The target is a DNA-binding XRE family transcriptional regulator from Bacillaceae, or possibly one domain of it.

Target sequence: MIKMELTNRELTRVLIAEQGKNLKEFAQHINISQTYLTQILNGNRHPSPTVANKIAKGLNQQIKDIFTIENFTNDNRLNKLQQGGVRIAERSN

Starting nanobody, numbered sequentially along the chain: QVQLQESGGGLVQAGGSLRLSCAVSGITVRNYFMYWYRQAPGKQRELVAIILLNGNTHYADSAKGRFTISRDNTKNTVYLQMDNLKPEDTAVYYCNALRGAGNYWGQGTQVTVSS

The two are predicted to dock like this:
């Protein structure tokens, strides 16, 4: 399954604040739960392309500018990353 | 080929000022989120300042009121003006350009603030 990873979570928090919104208000504005937004911003969850698009649009950003594509494996270490087609994006802080 | 080159570091007494420059080639600075980070020995690299695509700026609490990030799109250069420097500002300062998959770092410039 294709997942999206924020290129920089602190940048995303800054962009939300630039909208004049706290996390609850921003989550409501883009119609996702506050818990889910918080998990994404903490790096505990990587959104689907659909949710990543909601975040990017809410920030007046293009998805490709604040997210990268990450191959997400649900299986253990033995068989998934060695066989992946789509390379995960390098994370930056 | 993208290159970020920091300059302007050095030794300065507490209370002094320095201006760091990050000269950029291979990309246009106005098209990237531009950052200054710093790393003191034995510590994690920490954010100092961001200049956003729209030109708005953001600062870490330790830098607010003393440091100013700016960019000169004509010279393709980003600056960090550092005033009222303190010994705790001693670190290697890094310039970073980030947009999507584009993530580029300079090699850093040493800033040393003596008491």
């Amino acid at each position: 399954m294709i997942k999206m990873e924020l290129t920089n979570r602190e940048l995303t928090r800054v962009l939300i604040a630039e909208q004049g919104k706290n996390l609850k208000e921003f989550a409501q504005h883009i119609n996702i739960s506050q818990t889910y937004l918080t998990q994404i911003l903490n790096g505990n969850r990587h959104p689907s392309p659909t949710v990543a698009n909601k975040i990017a649009k809410g920030l007046n950003q293009q998805i490709k500018d604040i997210f990268t594509i990450e191959n997400f494996t649900n299986d253990n270490r033995l068989n998934k990353l060695q066989q992946g087609g789509v390379r995960i994006a390098e994370r930056s802080n | 080929q993208v290159q970020l080159q920091e300059s302007g570091g050095g030794l300065v007494q507490a209370g002094g000022s320095l201006r760091l420059s990050c000269a950029v080639s291979g990309i246009t600075v106005r098209n990237y989120f531009m950052y200054w980070y710093r790393q003191a020995p034995g510590k994690q690299r920490e954010l100092v300042a961001i200049i956003l695509l729209n030109g708005n700026t953001h600062y870490a609490d330790s830098a607010k009121g003393r440091f100013t990030i700016s960019r000169d799109n004509t010279k393709n250069t980003v600056y960090l003006q550092m005033d009222n420097l303190k010994p705790e500002d001693t670190a290697v300062y890094y310039c970073n350009a980030l947009r999507g998959a584009g993530n580029y770092w300079g090699q850093g410039t040493q800033v040393t603030v003596s008491s």

All structures and changes in binding described here are computed predictions, not measurements.

## Trial 1: CDR3

The binder's Ala101 only grazes the target's Thr68, while Gly102 and Asn103 make no lasting contact. What do p.Ala101Ser, p.Gly102Asp and p.Asn103Asp do?

Predicted affinity falls. Asp103 forms a salt bridge with the target's Arg87, but Ser101 only brushes the surface, and the binder's Leu52 stops packing against the target's Glu18. The peripheral charge pair may not repay that lost packing.

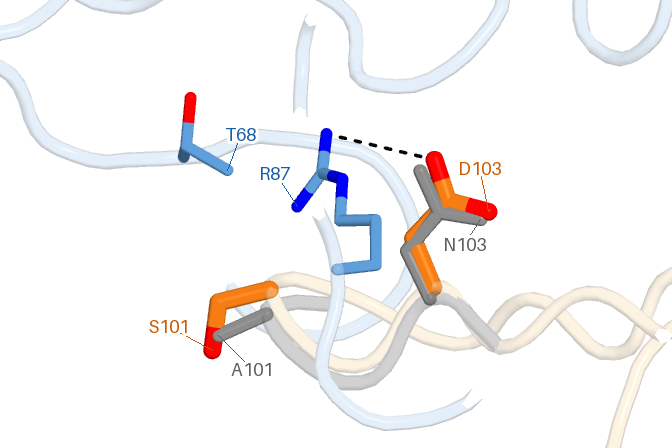
p.Ala101Ser and p.Asn103Asp with target Thr68 and Arg87, showing old side chains in gray, new ones in orange and target residues in blue. These views use one predicted model apiece and draw its polar contacts as dashes; the text follows the consensus of the predictions, so the two can differ.

## Trial 2: CDR1

The binder's Thr28, Asn31 and Tyr32 have no steady contact with the target. Do p.Thr28Leu, p.Asn31Asp and p.Tyr32Phe matter?

Predicted affinity is essentially unchanged, and the starting design remains the incumbent, the best so far. The binder shifts, but none of the new side chains engages the target, which probably explains the indifference.

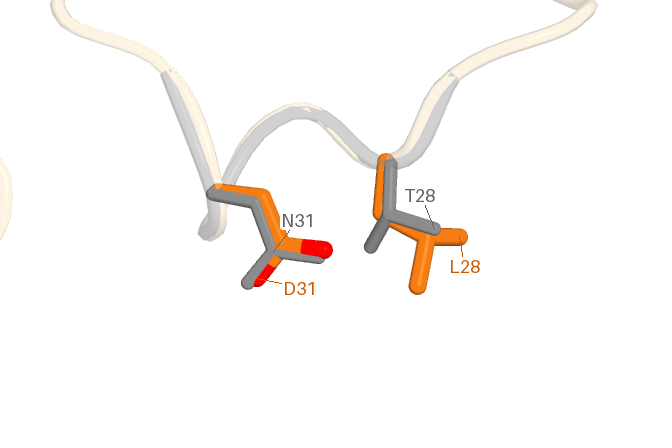
p.Thr28Leu and p.Asn31Asp, with no target residue close enough to draw.

## Trial 3: Positions 98, 102 and 103

The binder's Leu98 rests against the target's Thr7 and Asn8, while Gly102 and Asn103 have no partner. What follows from p.Leu98His, p.Gly102Asp and p.Asn103Gln?

The predicted effect is positive, and all three swaps enter the incumbent. His98 both packs against Thr7 and hydrogen-bonds to it, which leucine's side chain cannot do. As the binder resettles, its Ile50 meets the target's Val14, and its Gly100 backbone bonds to Thr7. Histidine is the likeliest contributor, since Asp102 and Gln103 make no steady contact, though it is not tested alone.

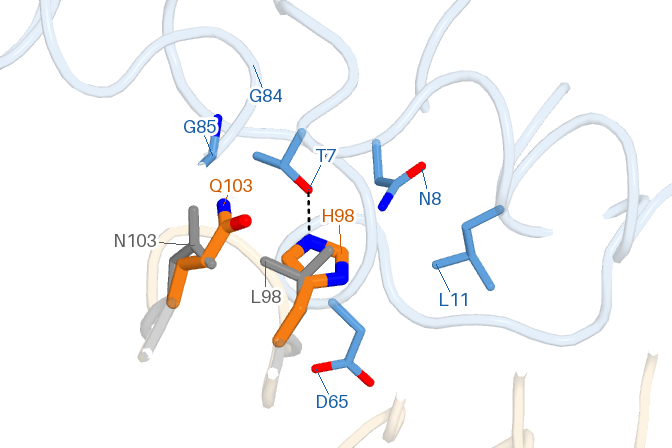
p.Leu98His and p.Asn103Gln, with target residues including Thr7, Asn8 and Leu11.

## Trial 4: Positions 52, 98 and 100

The binder's Leu52 lies against the target's Leu15 and Glu18, His98 bonds to Thr7, and the Gly100 backbone bonds to Thr7 and Asp65. How do p.Leu52Thr, p.His98Asp and p.Gly100Ser fare?

The predicted loss is large. No reliable binding arrangement emerges, so new contacts cannot be read. Shrinking the leucine, replacing the ring with a charge and giving glycine a side chain could each contribute.

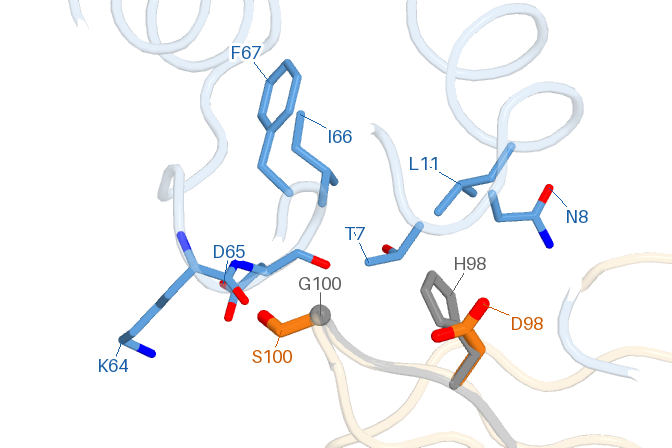
p.Gly100Ser and p.His98Asp, with target residues including Thr7, Asn8 and Asp65.

## Trial 5: Positions 33, 99 and 103

The binder's Phe33 packs against the target's Leu11 and Ile66. Arg99 forms a salt bridge with Asp65, close to the target's similarly charged Lys64, and Gln103 is free. What comes of p.Phe33Tyr, p.Arg99Gln and p.Gln103Ile?

Predicted affinity falls sharply. Tyr33 keeps only Leu11, and neither Gln99 nor Ile103 holds the target. The binder moves, gaining a bond from its His58 to Glu18 but losing the Ile50–Val14 and Gly100–Thr7 contacts. The missing salt bridge and a hydroxyl beside a hydrophobic patch are both plausible causes.

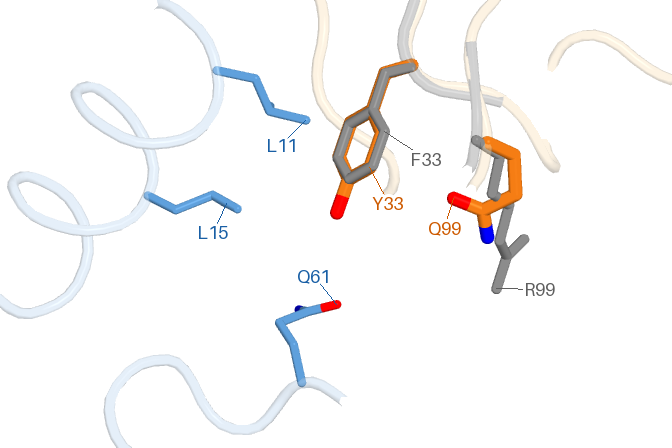
p.Phe33Tyr and p.Arg99Gln with target Leu11, Leu15 and Gln61.

## Trial 6: Positions 35 and 100

The binder's Tyr35 hydrogen-bonds to the target's Asn8, and Gly100 bonds through its backbone to Thr7 and Asp65. What happens with p.Tyr35Pro and p.Gly100Ile?

The pair is expected to reduce affinity greatly, and the complex cannot be modelled with confidence. Proline may disrupt the strand that carries it, while branched isoleucine may keep CDR3 from approaching the target's backbone.

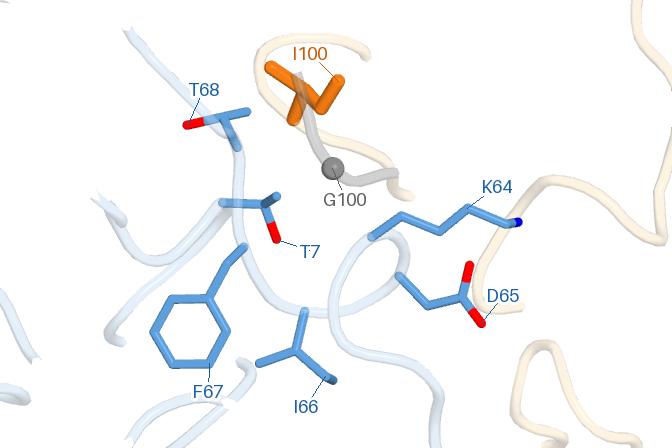
p.Gly100Ile, with target residues including Thr7, Asp65 and Ile66.

## Trial 7: Positions 33, 58 and 100

The binder's Phe33 covers the target's Leu11 and Ile66, His58 leans on Val14, and Gly100 bonds to Thr7 and Asp65. Where do p.Phe33Ile, p.His58Ile and p.Gly100His lead?

The predicted effect is strongly negative, with no dependable placement of the binder. Isoleucine may fit poorly where flat rings lay, or histidine may crowd the glycine's site; this trial cannot separate the two.

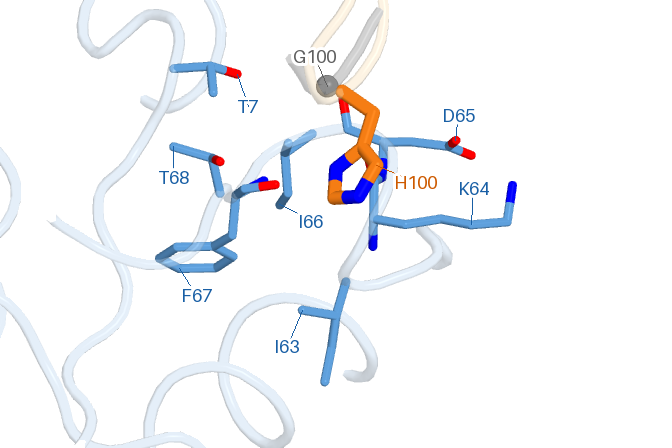
p.Gly100His, with target residues including Thr7, Lys64 and Asp65.

## Trial 8: Positions 56 and 99

The binder's Asn56 hydrogen-bonds to the target's Glu18, and Arg99 pairs with Asp65 near Lys64. What is the effect of p.Asn56Asp and p.Arg99Leu?

Predicted affinity drops steeply, and the binding geometry becomes uncertain. Asp56 would bring a negative charge up to Glu18, while Leu99 would leave Asp65 without its positive partner. Both plausibly clash with this acidic surface.

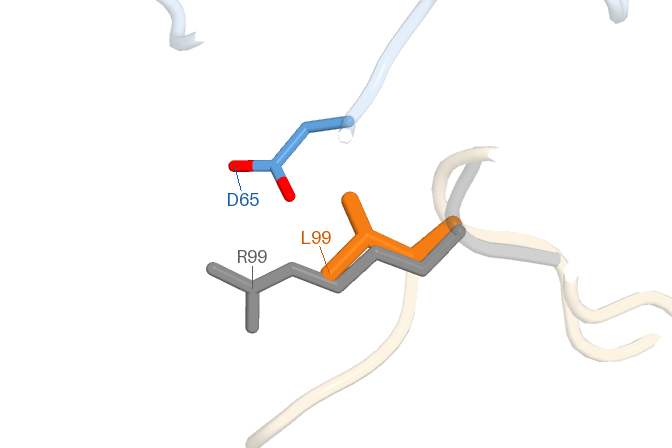
p.Arg99Leu with target Asp65.

## Trial 9: Positions 35, 100 and 101

The binder's Tyr35 bonds to the target's Asn8, Gly100 bonds to Thr7 and Asp65, and Ala101 skims Thr7, Lys64 and Thr68. How does the design respond to p.Tyr35Asn, p.Gly100Pro and p.Ala101Gly?

A large predicted loss follows, without a trustworthy model of the complex. Proline lacks a backbone hydrogen to donate and restricts the loop's shape, making it a likely culprit, though the other swaps may share the blame.

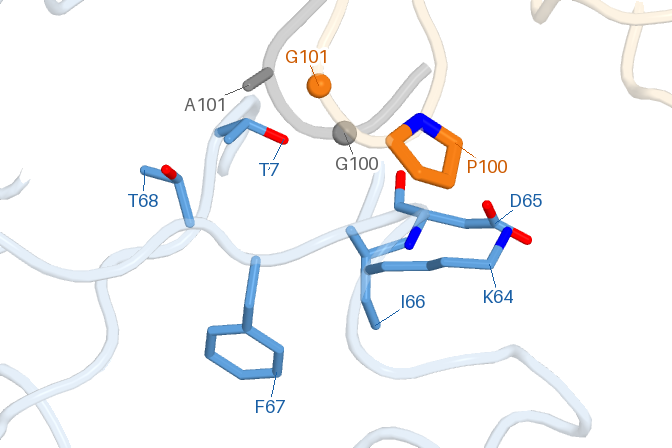
p.Gly100Pro and p.Ala101Gly, with target residues including Thr7, Asp65 and Thr68.

## Trial 10: Positions 50, 53 and 103

The binder's Ile50 packs against the target's Val14, Leu53 just reaches Gln61, and Gln103 has no partner. What do p.Ile50Leu, p.Leu53Arg and p.Gln103Thr bring?

Predicted affinity rises, and this becomes the incumbent. Leu50 spans Leu11 and Val14, while Thr103 stays free. Arg53 hydrogen-bonds to Gln61, lies against Asp65 and forms a salt bridge with it. The binder shifts, and its Arg99 gives up both its own bridge and its closeness to Lys64. Fuller hydrophobic packing and a better-placed positive charge may both help.

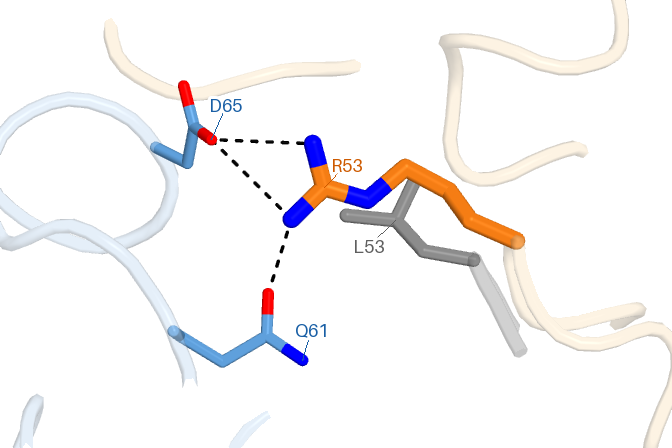
p.Leu53Arg with target Gln61 and Asp65.

## Trial 11: Positions 50, 101 and 103

The binder's Leu50 covers the target's Leu11 and Val14, Ala101 now rests on Phe72, and Thr103 is free. What about p.Leu50Ile, p.Ala101Lys and p.Thr103Asn?

There is no clear predicted change, so the incumbent stays. Ile50 only grazes its partners, Lys101 brushes Thr7, Lys64 and Thr68, and Asn103 makes no steady contact. The contacts do not explain why the looser packing is tolerated.

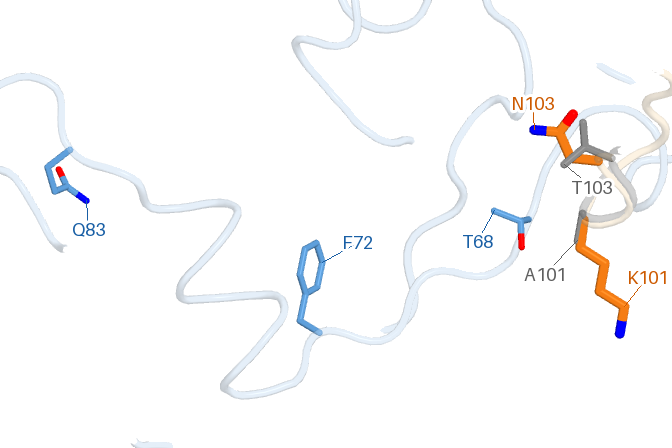
p.Ala101Lys and p.Thr103Asn with target Thr68, Phe72 and Gln83.

## Trial 12: Positions 53 and 102

The binder's Arg53 bonds to the target's Gln61 and both packs and pairs with Asp65, while Asp102 has no steady contact. What results from p.Arg53Lys and p.Asp102Tyr?

The predicted effect is negative. Lys53 keeps the hydrogen bond and salt bridge but loses the packing, and Tyr102 barely reaches the target's Leu81. The binder moves, with Tyr104 meeting the target's Gln83 and Arg99 returning to Asp65, near Lys64. Arginine's broad, flat tip may offer something beyond charge.

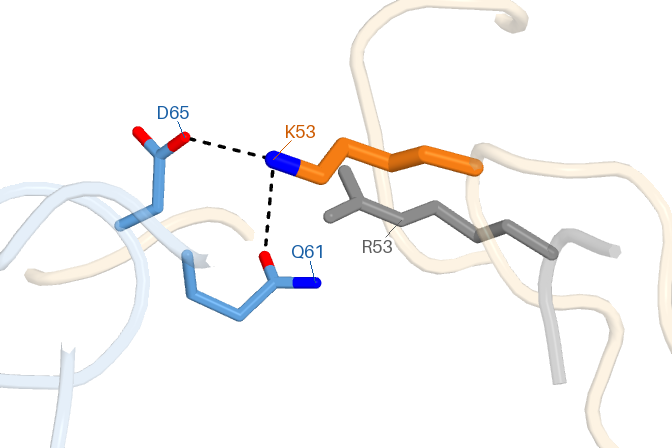
p.Arg53Lys with target Gln61 and Asp65.

## Trial 13: The same positions

Again the binder's Arg53 holds the target's Gln61 and Asp65, and Asp102 is free. How does p.Arg53Lys fare alongside p.Asp102Leu?

This pair is also expected to reduce affinity. Lys53 again keeps the polar links without the packing, and Leu102 finds no partner. The binder shifts, bringing Phe33 onto the target's Leu15 and restoring Arg99's salt bridge. The repetition points to lysine, although both trials also remove Asp102.

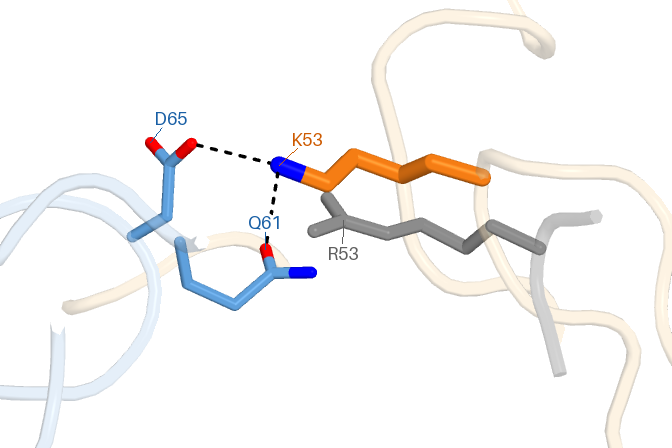
p.Arg53Lys beside target Gln61 and Asp65.

## Trial 14: Positions 50, 53 and 100

The binder's Leu50 packs against the target's Leu11 and Val14, Arg53 holds Gln61 and Asp65, and Gly100 bonds to Thr7 and Asp65. What do p.Leu50Met, p.Arg53Gln and p.Gly100Glu do?

Predicted affinity falls a long way, and no credible arrangement is found. Gln53 cannot form a salt bridge, and Glu100 would add bulk and negative charge beside Asp65. Every Gly100 replacement accompanies a large predicted loss, though always with other swaps.

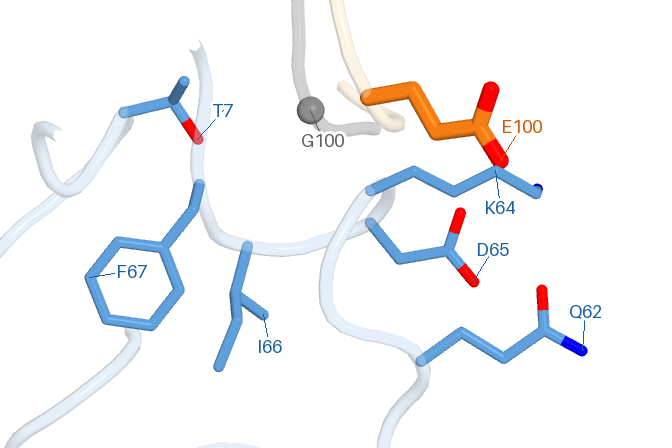
p.Gly100Glu, with target residues including Thr7, Lys64 and Asp65.

## Trial 15: Positions 50 and 98

The binder's Leu50 lies on the target's Leu11 and Val14, and His98 packs against and bonds to Thr7. What happens when p.Leu50Ile and p.His98Leu restore the starting residues?

The predicted loss is large. In the shifted complex, Ile50 only brushes Val14, and Leu98 rests on Asn8 without holding Thr7. Because Ile50 is tolerated in trial 11, losing histidine's hydrogen bond is the likelier cause.

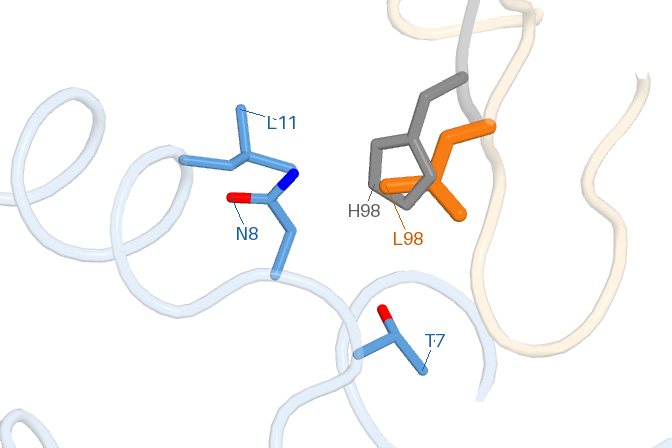
p.His98Leu with target Thr7, Asn8 and Leu11.

## Trial 16: Positions 35 and 101

The binder's Tyr35 packs against and bonds to the target's Asn8, and Ala101 rests on Phe72. What follows from p.Tyr35Leu and p.Ala101Lys?

The result is a predicted gain, and both swaps are kept. Leu35 scarcely touches Asn8, and Lys101 only skims Thr7, Lys64 and Thr68. As the binder shifts, His98 gains packing on Asn8, Phe33 trades Ile66 for Leu15, and Leu50 leaves Leu11. A smaller residue at 35 may let its neighbours settle, but the contacts give no clear explanation.

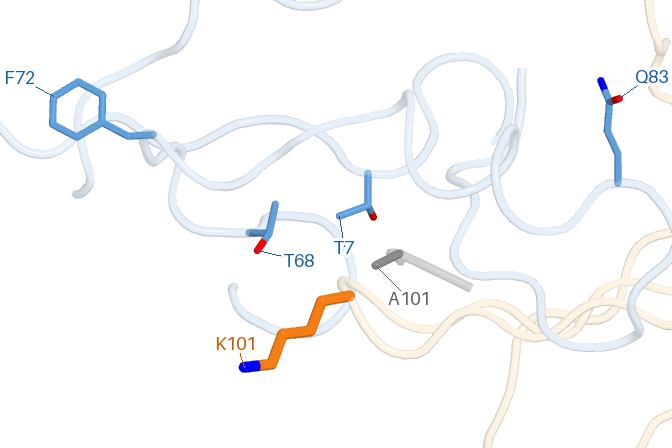
p.Ala101Lys with target Thr7, Thr68, Phe72 and Gln83.

## What the target wants

The best design comes from trial 16 and carries p.Tyr35Leu, p.Ile50Leu, p.Leu53Arg, p.Leu98His, p.Ala101Lys, p.Gly102Asp and p.Asn103Thr. Its interface is modelled confidently, and its predicted affinity is far above that of the start.

Final sequence: QVQLQESGGGLVQAGGSLRLSCAVSGITVRNYFMLWYRQAPGKQRELVALILRNGNTHYADSAKGRFTISRDNTKNTVYLQMDNLKPEDTAVYYCNAHRGKDTYWGQGTQVTVSS

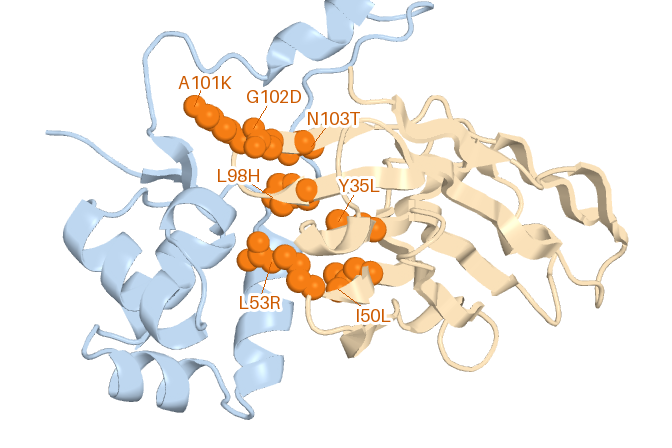
The final complex, with the target pale blue, the binder pale orange and side chains that differ from the start as orange spheres.

The predictions favor covering the target's helical patch of Leu11, Val14 and Leu15 with rings and leucines: the binder's Phe33, Leu50, Leu52 and His58. At its edge, the binder's Leu47 packs against Glu10, and neutral Asn56 hydrogen-bonds to Glu18.

They also favor hydrogen-bonding rings, with the binder's His98 at the target's Thr7 and Tyr37 at Asn8, while position 35 can do without one. The target's Asp65 is best served by arginine at 53, which also reaches Gln61, with Arg99 alongside and Gly100 bonding backbone to backbone.

With the caution that swaps are always tested in groups, the predictions argue against any side chain at 100, leucine or aspartate at 98, lysine for Arg53, neutral replacements for Arg99, and acidic residues facing Glu18 or Asp65. Binder positions 28, 31, 32 and 103 appear to offer little.